Nanobody substitutions against molybdopterin-guanine dinucleotide biosynthesis protein B

A phenylalanine on the last helix of molybdopterin-guanine dinucleotide biosynthesis protein B, from an Elusimicrobiota bacterium, marks a site otherwise built largely of loops rich in proline and arginine. All structures here are computed, and every verdict on binding is a prediction from scoring a modeled interface, not a measurement.

Target sequence: MRTARAAAKTPVLSIIGRSGSGKTALLVRLVRRLSRKGWRIGTIKHCRHGFEADRPGKDSFRHFQAGASASMAVSPKMLAVVRRLKCPLSLASVVKEHLPGMDLVLAEGFKRERFPRIEVWRRAVGEAPVTAPGDARLVALVTDRPLPGYRQPQFHPSRVQDIVEFIEEEFL

Starting nanobody (VHH): EVQLVESGGGQVETGGSLRLSCQASGSISRILSQAWFRQRPGKEREFVATIYVSSGATTYGSSVKGRFTISRDNAKSTVYLQMNSLKPEDTAVYYCYALIASGESWGQGTQVTVSS

The predicted pose of the binder on its target:
Amino acid sequence: MRTARAAAKTPVLSIIGRSGSGKTALLVRLVRRLSRKGWRIGTIKHCRHGFEADRPGKDSFRHFQAGASASMAVSPKMLAVVRRLKCPLSLASVVKEHLPGMDLVLAEGFKRERFPRIEVWRRAVGEAPVTAPGDARLVALVTDRPLPGYRQPQFHPSRVQDIVEFIEEEFL
Amino acid sequence: EVQLVESGGGQVETGGSLRLSCQASGSISRILSQAWFRQRPGKEREFVATIYVSSGATTYGSSVKGRFTISRDNAKSTVYLQMNSLKPEDTAVYYCYALIASGESWGQGTQVTVSS
């Protein structure tokens, strides 16, 4: 039985990495494993250049494109909401307002936010990690080769179970 | 929710030593790391030292490595910064920092002044 978190703020863990590092692939595998274990997992992705939440031609997309401030699609098992924002939302505010009741939120990106992070790094990307070795926010690395200078735990991306166990121990 | 209380700041001559303390209080069952930062007059806040709670591993900024030591008393949830061989360039407001699963917390800062 998981501990109730009604009085404490929801844990949030960012998955950071340069383009092509494999951060999305890792996040998907983590969601799958953690969800199978019964954890309620929320996710957030930082879309710097915008996104389309619906396909052109769908009824809810037509409502939104016509100027609705918010539109919803509701089924017996699923809710989708698209909302126009007057100002950018912080990661903390999104978690509080839109992801209540989660055991853990995994955020893809949001590298400027002040939350714990795992950085995914691959040698093939050809650049240094985004996060400096001394950055207190960095709790672990997921790397295809050991990175000297980093004192945090380093996991190979193929060892997903080890990463899941780390997350359970430190966040759950 | 974590509250951080710093102590140990003050004035010292060049070459001297100070020890900063920062006690964490509140619900502190999941502190991931603790750190010290400093802000020198007219400068951006900069990293000084970090300790990772589970492993005990430490990292240091290049300007303080070999002179400063971060340590933690886990039973008291207190982090220390032992500052030796102090230089006028170490004059700054020193901030205690804690990373918890839901975010970060900062102390209010303590002044360290190193006189020539």
């Amino acid at each position: 039985m998981r501990t109730a978190r009604a009085a404490a703020k929801t844990p949030v863990l960012s998955i950071i990495g340069r383009s092509g590092s494999g951060k999305t692939a890792l996040l998907v595998r983590l969601v799958r494993r953690l969800s199978r274990k019964g954890w309620r997992i929320g996710t957030i992705k930082h879309c710097r250049h915008g996104f389309e939440a619906d396909r052109p031609g769908k009824d809810s997309f037509r409502h939104f494109q016509a100027g609705a401030s918010a539109s919803m699609a509701v089924s017996p098992k699923m809710l989708a909401v698209v909302r126009r924002l007057k100002c950018p939302l912080s990661l903390a505010s999104v978690v509080k307002e839109h992801l209540p009741g989660m055991d853990l939120v995994l955020a893809e990106g949001f590298k400027r936010e002040r939350f714990p992070r795992i950085e995914v790094w691959r040698r093939a990307v050809g650049e240094a990690p985004v996060t400096a070795p001394g950055d207190a926010r960095l709790v672990a690395l997921v790397t295809d080769r050991p990175l000297p200078g980093y004192r945090q735990p380093q996991f190979h991306p193929s060892r997903v179970q080890d990463i899941v166990e780390f997350i359970e121990e430190e966040f759950l | 929710e974590v509250q951080l209380v710093e102590s140990g700041g003050g004035q010292v001559e060049t070459g001297g030593s100070l020890r900063l303390s920062c006690q964490a209080s509140g619900s502190i069952s999941r502190i991931l790391s603790q750190a010290w930062f400093r802000q020198r007059p007219g400068k951006e806040r900069e990293f000084v030292a970090t300790i990772y709670v589970s492993s005990g591993a430490t990292t240091y900024g290049s300007s303080v490595k070999g002179r400063f030591t971060i340590s933690r008393d886990n039973a008291k949830s207190t982090v220390y910064l032992q500052m030796n061989s102090l230089k006028p360039e170490d004059t700054a407001v020193y901030y205690c920092y804690a990373l918890i699963a839901s975010g970060e917390s900062w102390g209010q800062g303590t002044q360290v002044t190193v006189s020539s």

Numbering is sequential along each chain, not by an antibody scheme. Each step makes substitutions in the reference, meaning the best binder so far, and is judged against it.

1. R30W/L32F changes CDR1. R30 hydrogen-bonds to the backbone of target E169 and lies against E170, while L32 sits among target P116, V139, E170 and F171. The pair is far inferior by the score and is dropped. W30 rests on target R5 instead, F32 keeps the leucine's neighbors, and binder S54 loses its hydrogen bond to target E170. Lost charge or added bulk could be responsible.

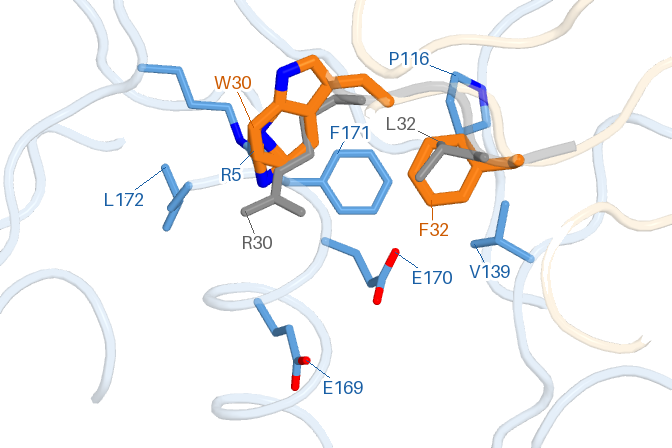
R30W/L32F with target R5, P116, V139 and E169 to L172, showing old side chains in gray, new ones in orange and target residues in blue. Only one of the repeated predictions is pictured each time, with dashes for its possible hydrogen bonds; a bond that most other predictions lack is treated as absent in the text.

2. R30S/A57G shortens the same arginine and trims A57 in CDR2, which grazes target R151. The variant is less likely to bind, by the model, and the reference stands. Neither new residue holds a steady contact, and the bond from binder S54 goes again. A long, positive side chain may suit the acidic end of the target helix, although the glycine's effect is not separated.

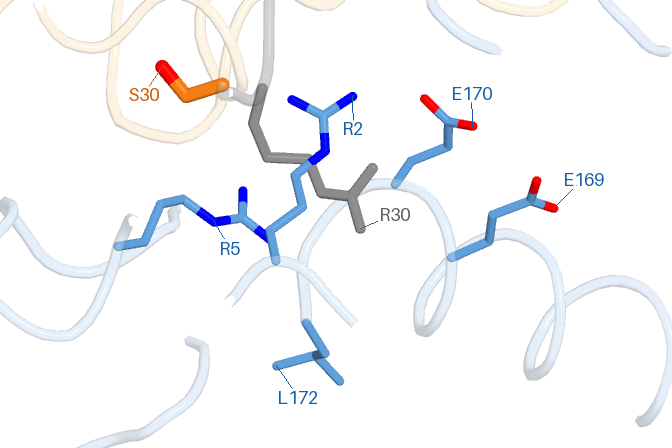
R30S near target R2, R5, E169, E170 and L172.

3. L32K/S102N replaces the leucine amid target P116, V139, E170 and F171, and a CDR3 serine touching target K9. The change is predicted to be severely damaging and is discarded. N102 keeps the serine's contact. K32 gains a salt bridge and a backbone hydrogen bond with target E170 but leaves P116 and V139, suggesting that polar bonds do not repay the loss of nonpolar packing here.

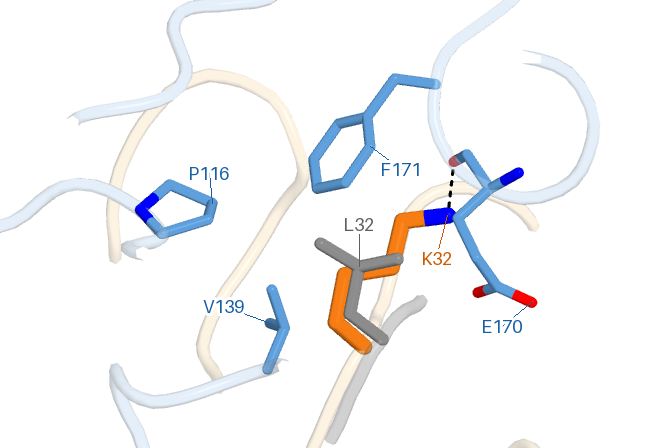
L32K with target P116, V139, E170 and F171.

4. R30K/Y52I alters the arginine beside target E169 and E170, and Y52 in CDR2, which hydrogen-bonds to target Q152 and the D135 backbone. The pair is predicted to be tolerated, scoring about level, so the reference stays. K30 retains the arginine's contacts and adds a salt bridge to target E170. I52 touches target Q152 without hydrogen bonding, and binder T50 and S54 lose their hydrogen bonds too. Gains and losses may cancel.

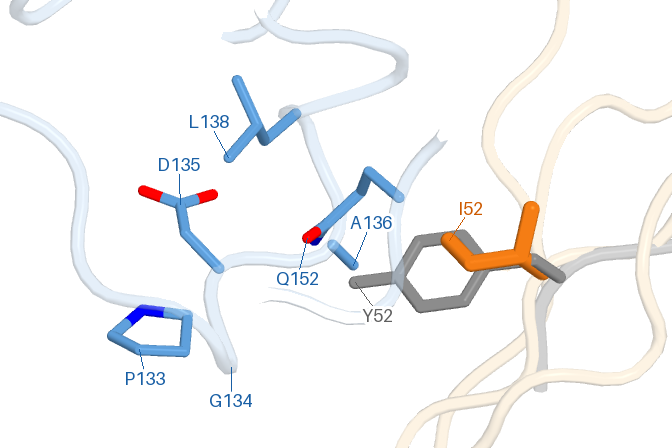
Y52I beside target P133 to A136, L138 and Q152.

5. Y97Q/A101L changes CDR3, where Y97 rests on target A136 and A101 meets target P11 and F171 while bonding backbone to backbone with V12. The result is far inferior by the score and is not kept. The model cannot place this binder reliably, so contacts offer no explanation. Losing the aromatic ring or fitting leucine poorly are both possibilities.

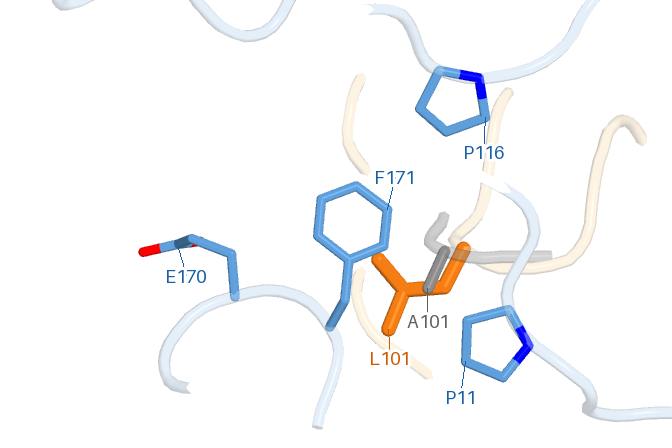
A101L with target P11, P116, E170 and F171.

6. L99W enlarges a CDR3 leucine lying against target P116 and R137. The variant is much less likely to bind, by the model, and is set aside. No dependable binding arrangement emerges. Since this substitution stands alone, the loss belongs to the tryptophan, whose rings are probably too large for the space.

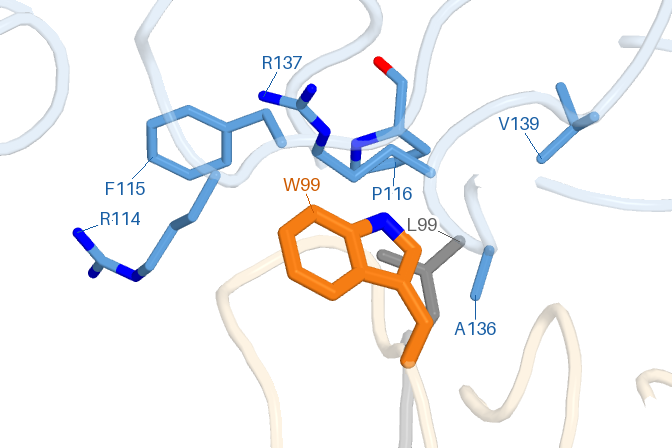
L99W among target R114, F115, P116, A136, R137 and V139.

7. A57Q/E104Q replaces the alanine at the edge of target R151 and a CDR3 glutamate resting on target R114. It is predicted to be damaging, and the reference is unchanged. Both glutamines keep those contacts. Despite some gains elsewhere, binder L32 leaves target V139, and binder S33 and T50 lose their bonds to the target backbone at A136 and G134. Removing a negative charge beside an arginine may let the binder shift.

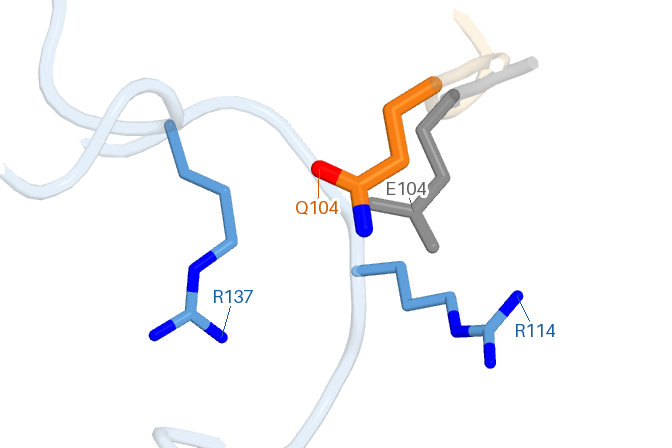
E104Q with target R114 and R137.

8. L99V shortens the leucine that meets target P116 and R137. The variant is superior by the score and becomes the reference. V99 keeps both neighbors and adds target A136, although binder R30 loses its bond to the target E169 backbone. Together with step 6, this suggests that a compact side chain lets CDR3 settle closer to the target loops.

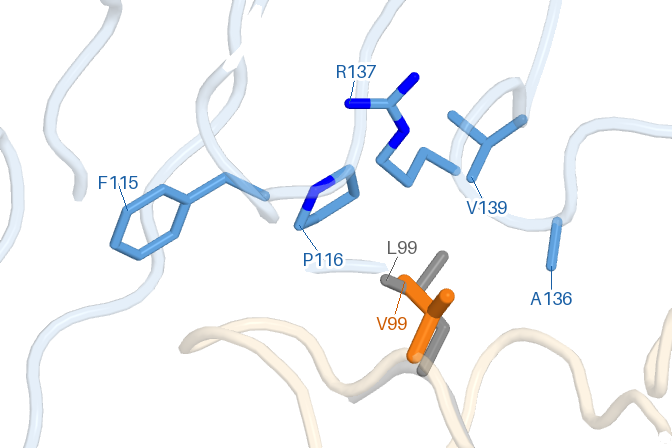
L99V among target F115, P116, A136, R137 and V139.

9. A57G/A101I changes A57, now lying against target R151, and A101, beside target P11 and F171. The pair is predicted to be advantageous, and both substitutions are carried forward. I101 keeps those neighbors and the backbone bond to target V12. G57 only brushes target R151, which binder Y52 now contacts. Isoleucine plausibly fills the nonpolar patch better than alanine, but neither substitution is isolated, and nor was the leucine in step 5.

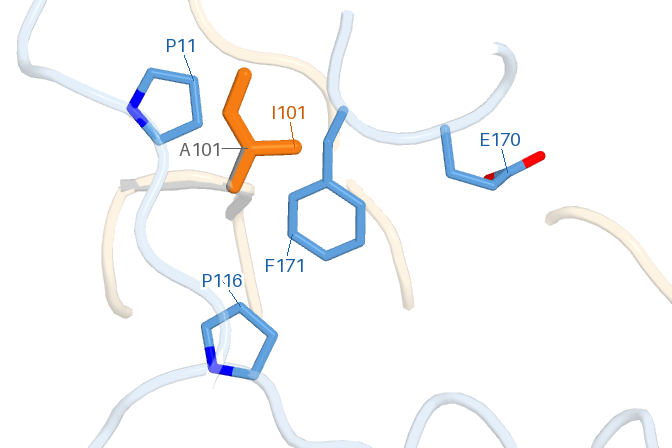
A101I with target P11, P116, E170 and F171.

10. Y52S replaces a tyrosine that now leans on target R151 and Q152 and hydrogen-bonds to Q152 and the backbones of P133 and D135. The variant is far less likely to bind, by the model, and is dropped. S52 makes no lasting contact, and binder T50 loses its bond to target G134 and its contact with A136. Serine is probably too short to reach the target from here.

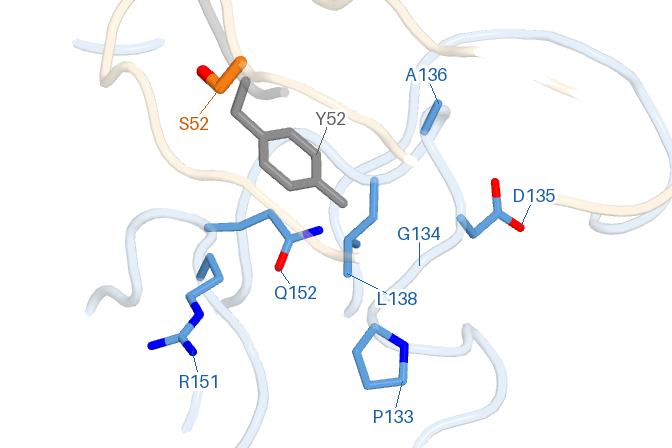
Y52S beside target P133 to A136, L138, R151 and Q152.

11. V99R/E104W replaces the valine against target P116, A136 and R137, and the glutamate that now forms a salt bridge with target R114. The pair is predicted to be highly damaging, so the reference holds. The modeled placement is too uncertain to read contacts from. A long cation at binder position 99 and the loss of an acid would both seem ill suited to this arginine-rich surface.

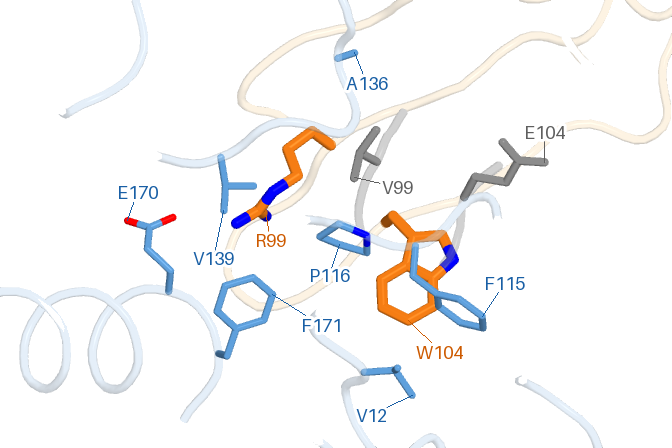
V99R/E104W with target V12, F115, P116, A136, V139, E170 and F171.

12. S55L changes a CDR2 serine in marginal contact with target R151. It is inferior by the score and is not retained. L55 reaches target P153, and binder R30 and S54 gain hydrogen bonds, but binder Y52 parts from target R151. The larger side chain may disturb the seating of CDR2, though the contacts do not clearly explain the loss.

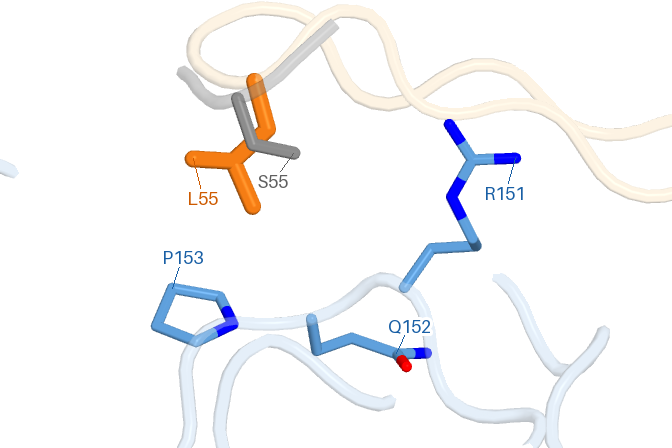
S55L beside target R151, Q152 and P153.

13. Y52N/S102Y exchanges the tyrosine spanning target P133, D135, R151 and Q152, and the serine next to target K9. The variant is more likely to bind, by the model, and becomes the reference. N52 hydrogen-bonds to the backbone of target V139 and still touches Q152, while Y102 lies against target K9. Binder S55 and T59 gain contacts with target P153 and P133 respectively, and binder T50 trades its earlier contacts for packing against target G134. Asparagine may reach a backbone partner that serine cannot, and the new ring may cover more of the lysine, but the credit cannot be divided.

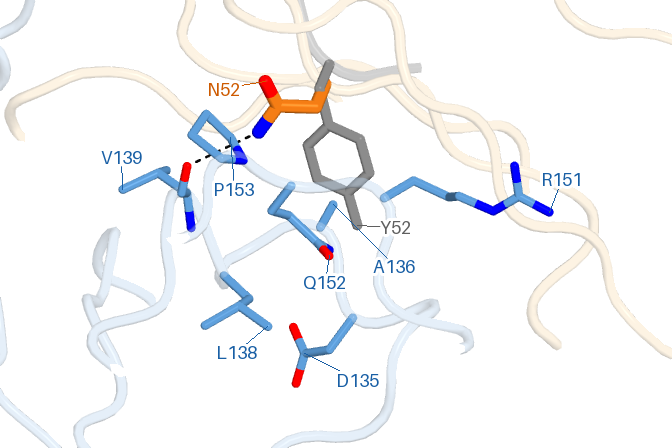
Y52N among target D135, A136, L138, V139 and R151 to P153.

14. G57W/Y97D replaces the glycine skimming target R151 and the tyrosine on target A136. The result is far inferior by the score and is discarded. W57 lies against target R151 and D97 forms a salt bridge with target R114, but binder S33, T50 and N52 lose contacts with target A136, G134 and V139 respectively. As step 5 also removes Y97, its ring may help seat the binder on this loop, although the tryptophan could contribute to the loss.

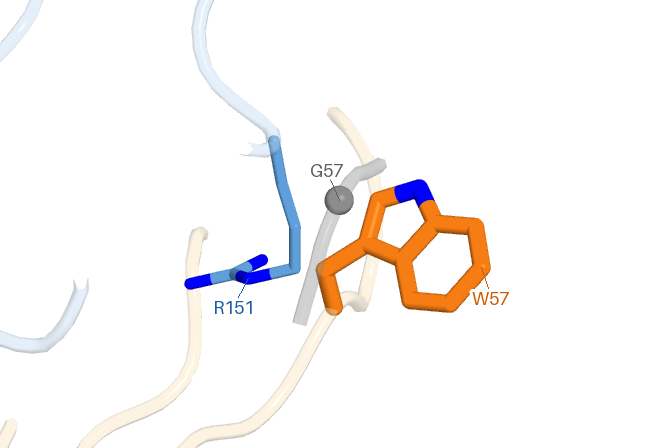
G57W with target R151.

15. L32F/N52F changes the leucine among target P116, V139, E170 and F171, and the asparagine bonded to the V139 backbone. The pair is predicted to be strongly damaging and is not adopted. F32 keeps the same neighbors, while F52 spreads over target G134 to A136 and Q152 without the hydrogen bond. Binder F47 and T50 leave target G134, and binder S55 leaves target P153. Since tyrosine fits at binder position 52 in earlier references, crowding by F32, also present in step 1, is a plausible cause, as is the lost bond.

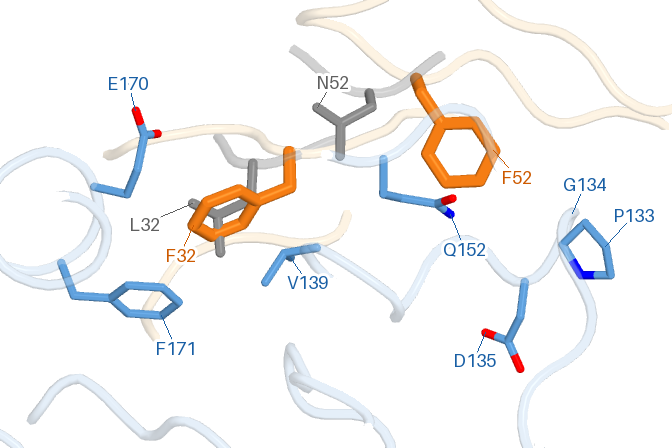
L32F/N52F with target P133 to D135, V139, Q152, E170 and F171.

The best design overall comes from step 13 and carries Y52N/A57G/L99V/A101I/S102Y. It is far superior to the starting nanobody by the score, and its interface is predicted with confidence.

Final sequence: EVQLVESGGGQVETGGSLRLSCQASGSISRILSQAWFRQRPGKEREFVATINVSSGGTTYGSSVKGRFTISRDNAKSTVYLQMNSLKPEDTAVYYCYAVIIYGESWGQGTQVTVSS

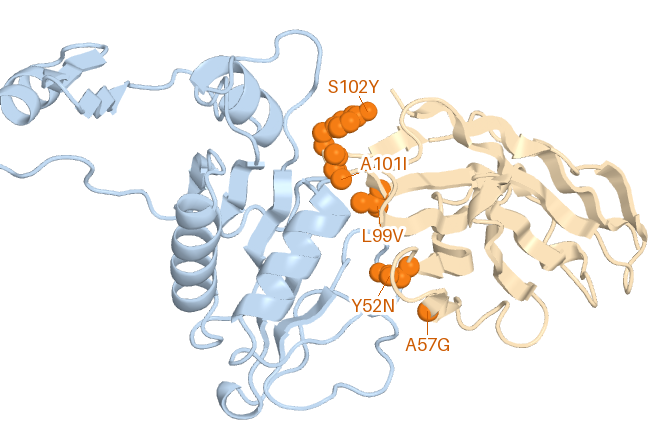
The whole final complex, with the target in pale blue, the binder in pale orange and side chains that differ from the start as orange spheres.

The predictions favor a binder that covers the target's nonpolar patch with aliphatic side chains of fitting size. Binder L32 meets target P116, V139 and F171, a compact V99 meets target P116, A136 and R137, and I101 meets target P11 and F171 while its backbone pairs with V12. Along the target loop from P133 to V139, the favored design has backbone hydrogen bonds from binder S33 and N52, supported by F47, T50, T59 and the ring of Y97. Binder position 52 appears to need enough length to reach target Q152. At the rim, the model favors small residues at binder positions 55 and 57, an acidic E104 facing target R114, and Y102 against target K9, though N52, G57, I101 and Y102 are supported only in pairs.

The predictions argue against large or charged side chains at binder positions 32 and 99, serine at 52, leucine at 55, and removing the ring at 97 or the charge at 104. Of these, only tryptophan at 99, serine at 52 and leucine at 55 are tested alone. A new salt bridge is no guarantee of better predicted binding when it comes with the loss of nonpolar packing or of bonds to the target backbone.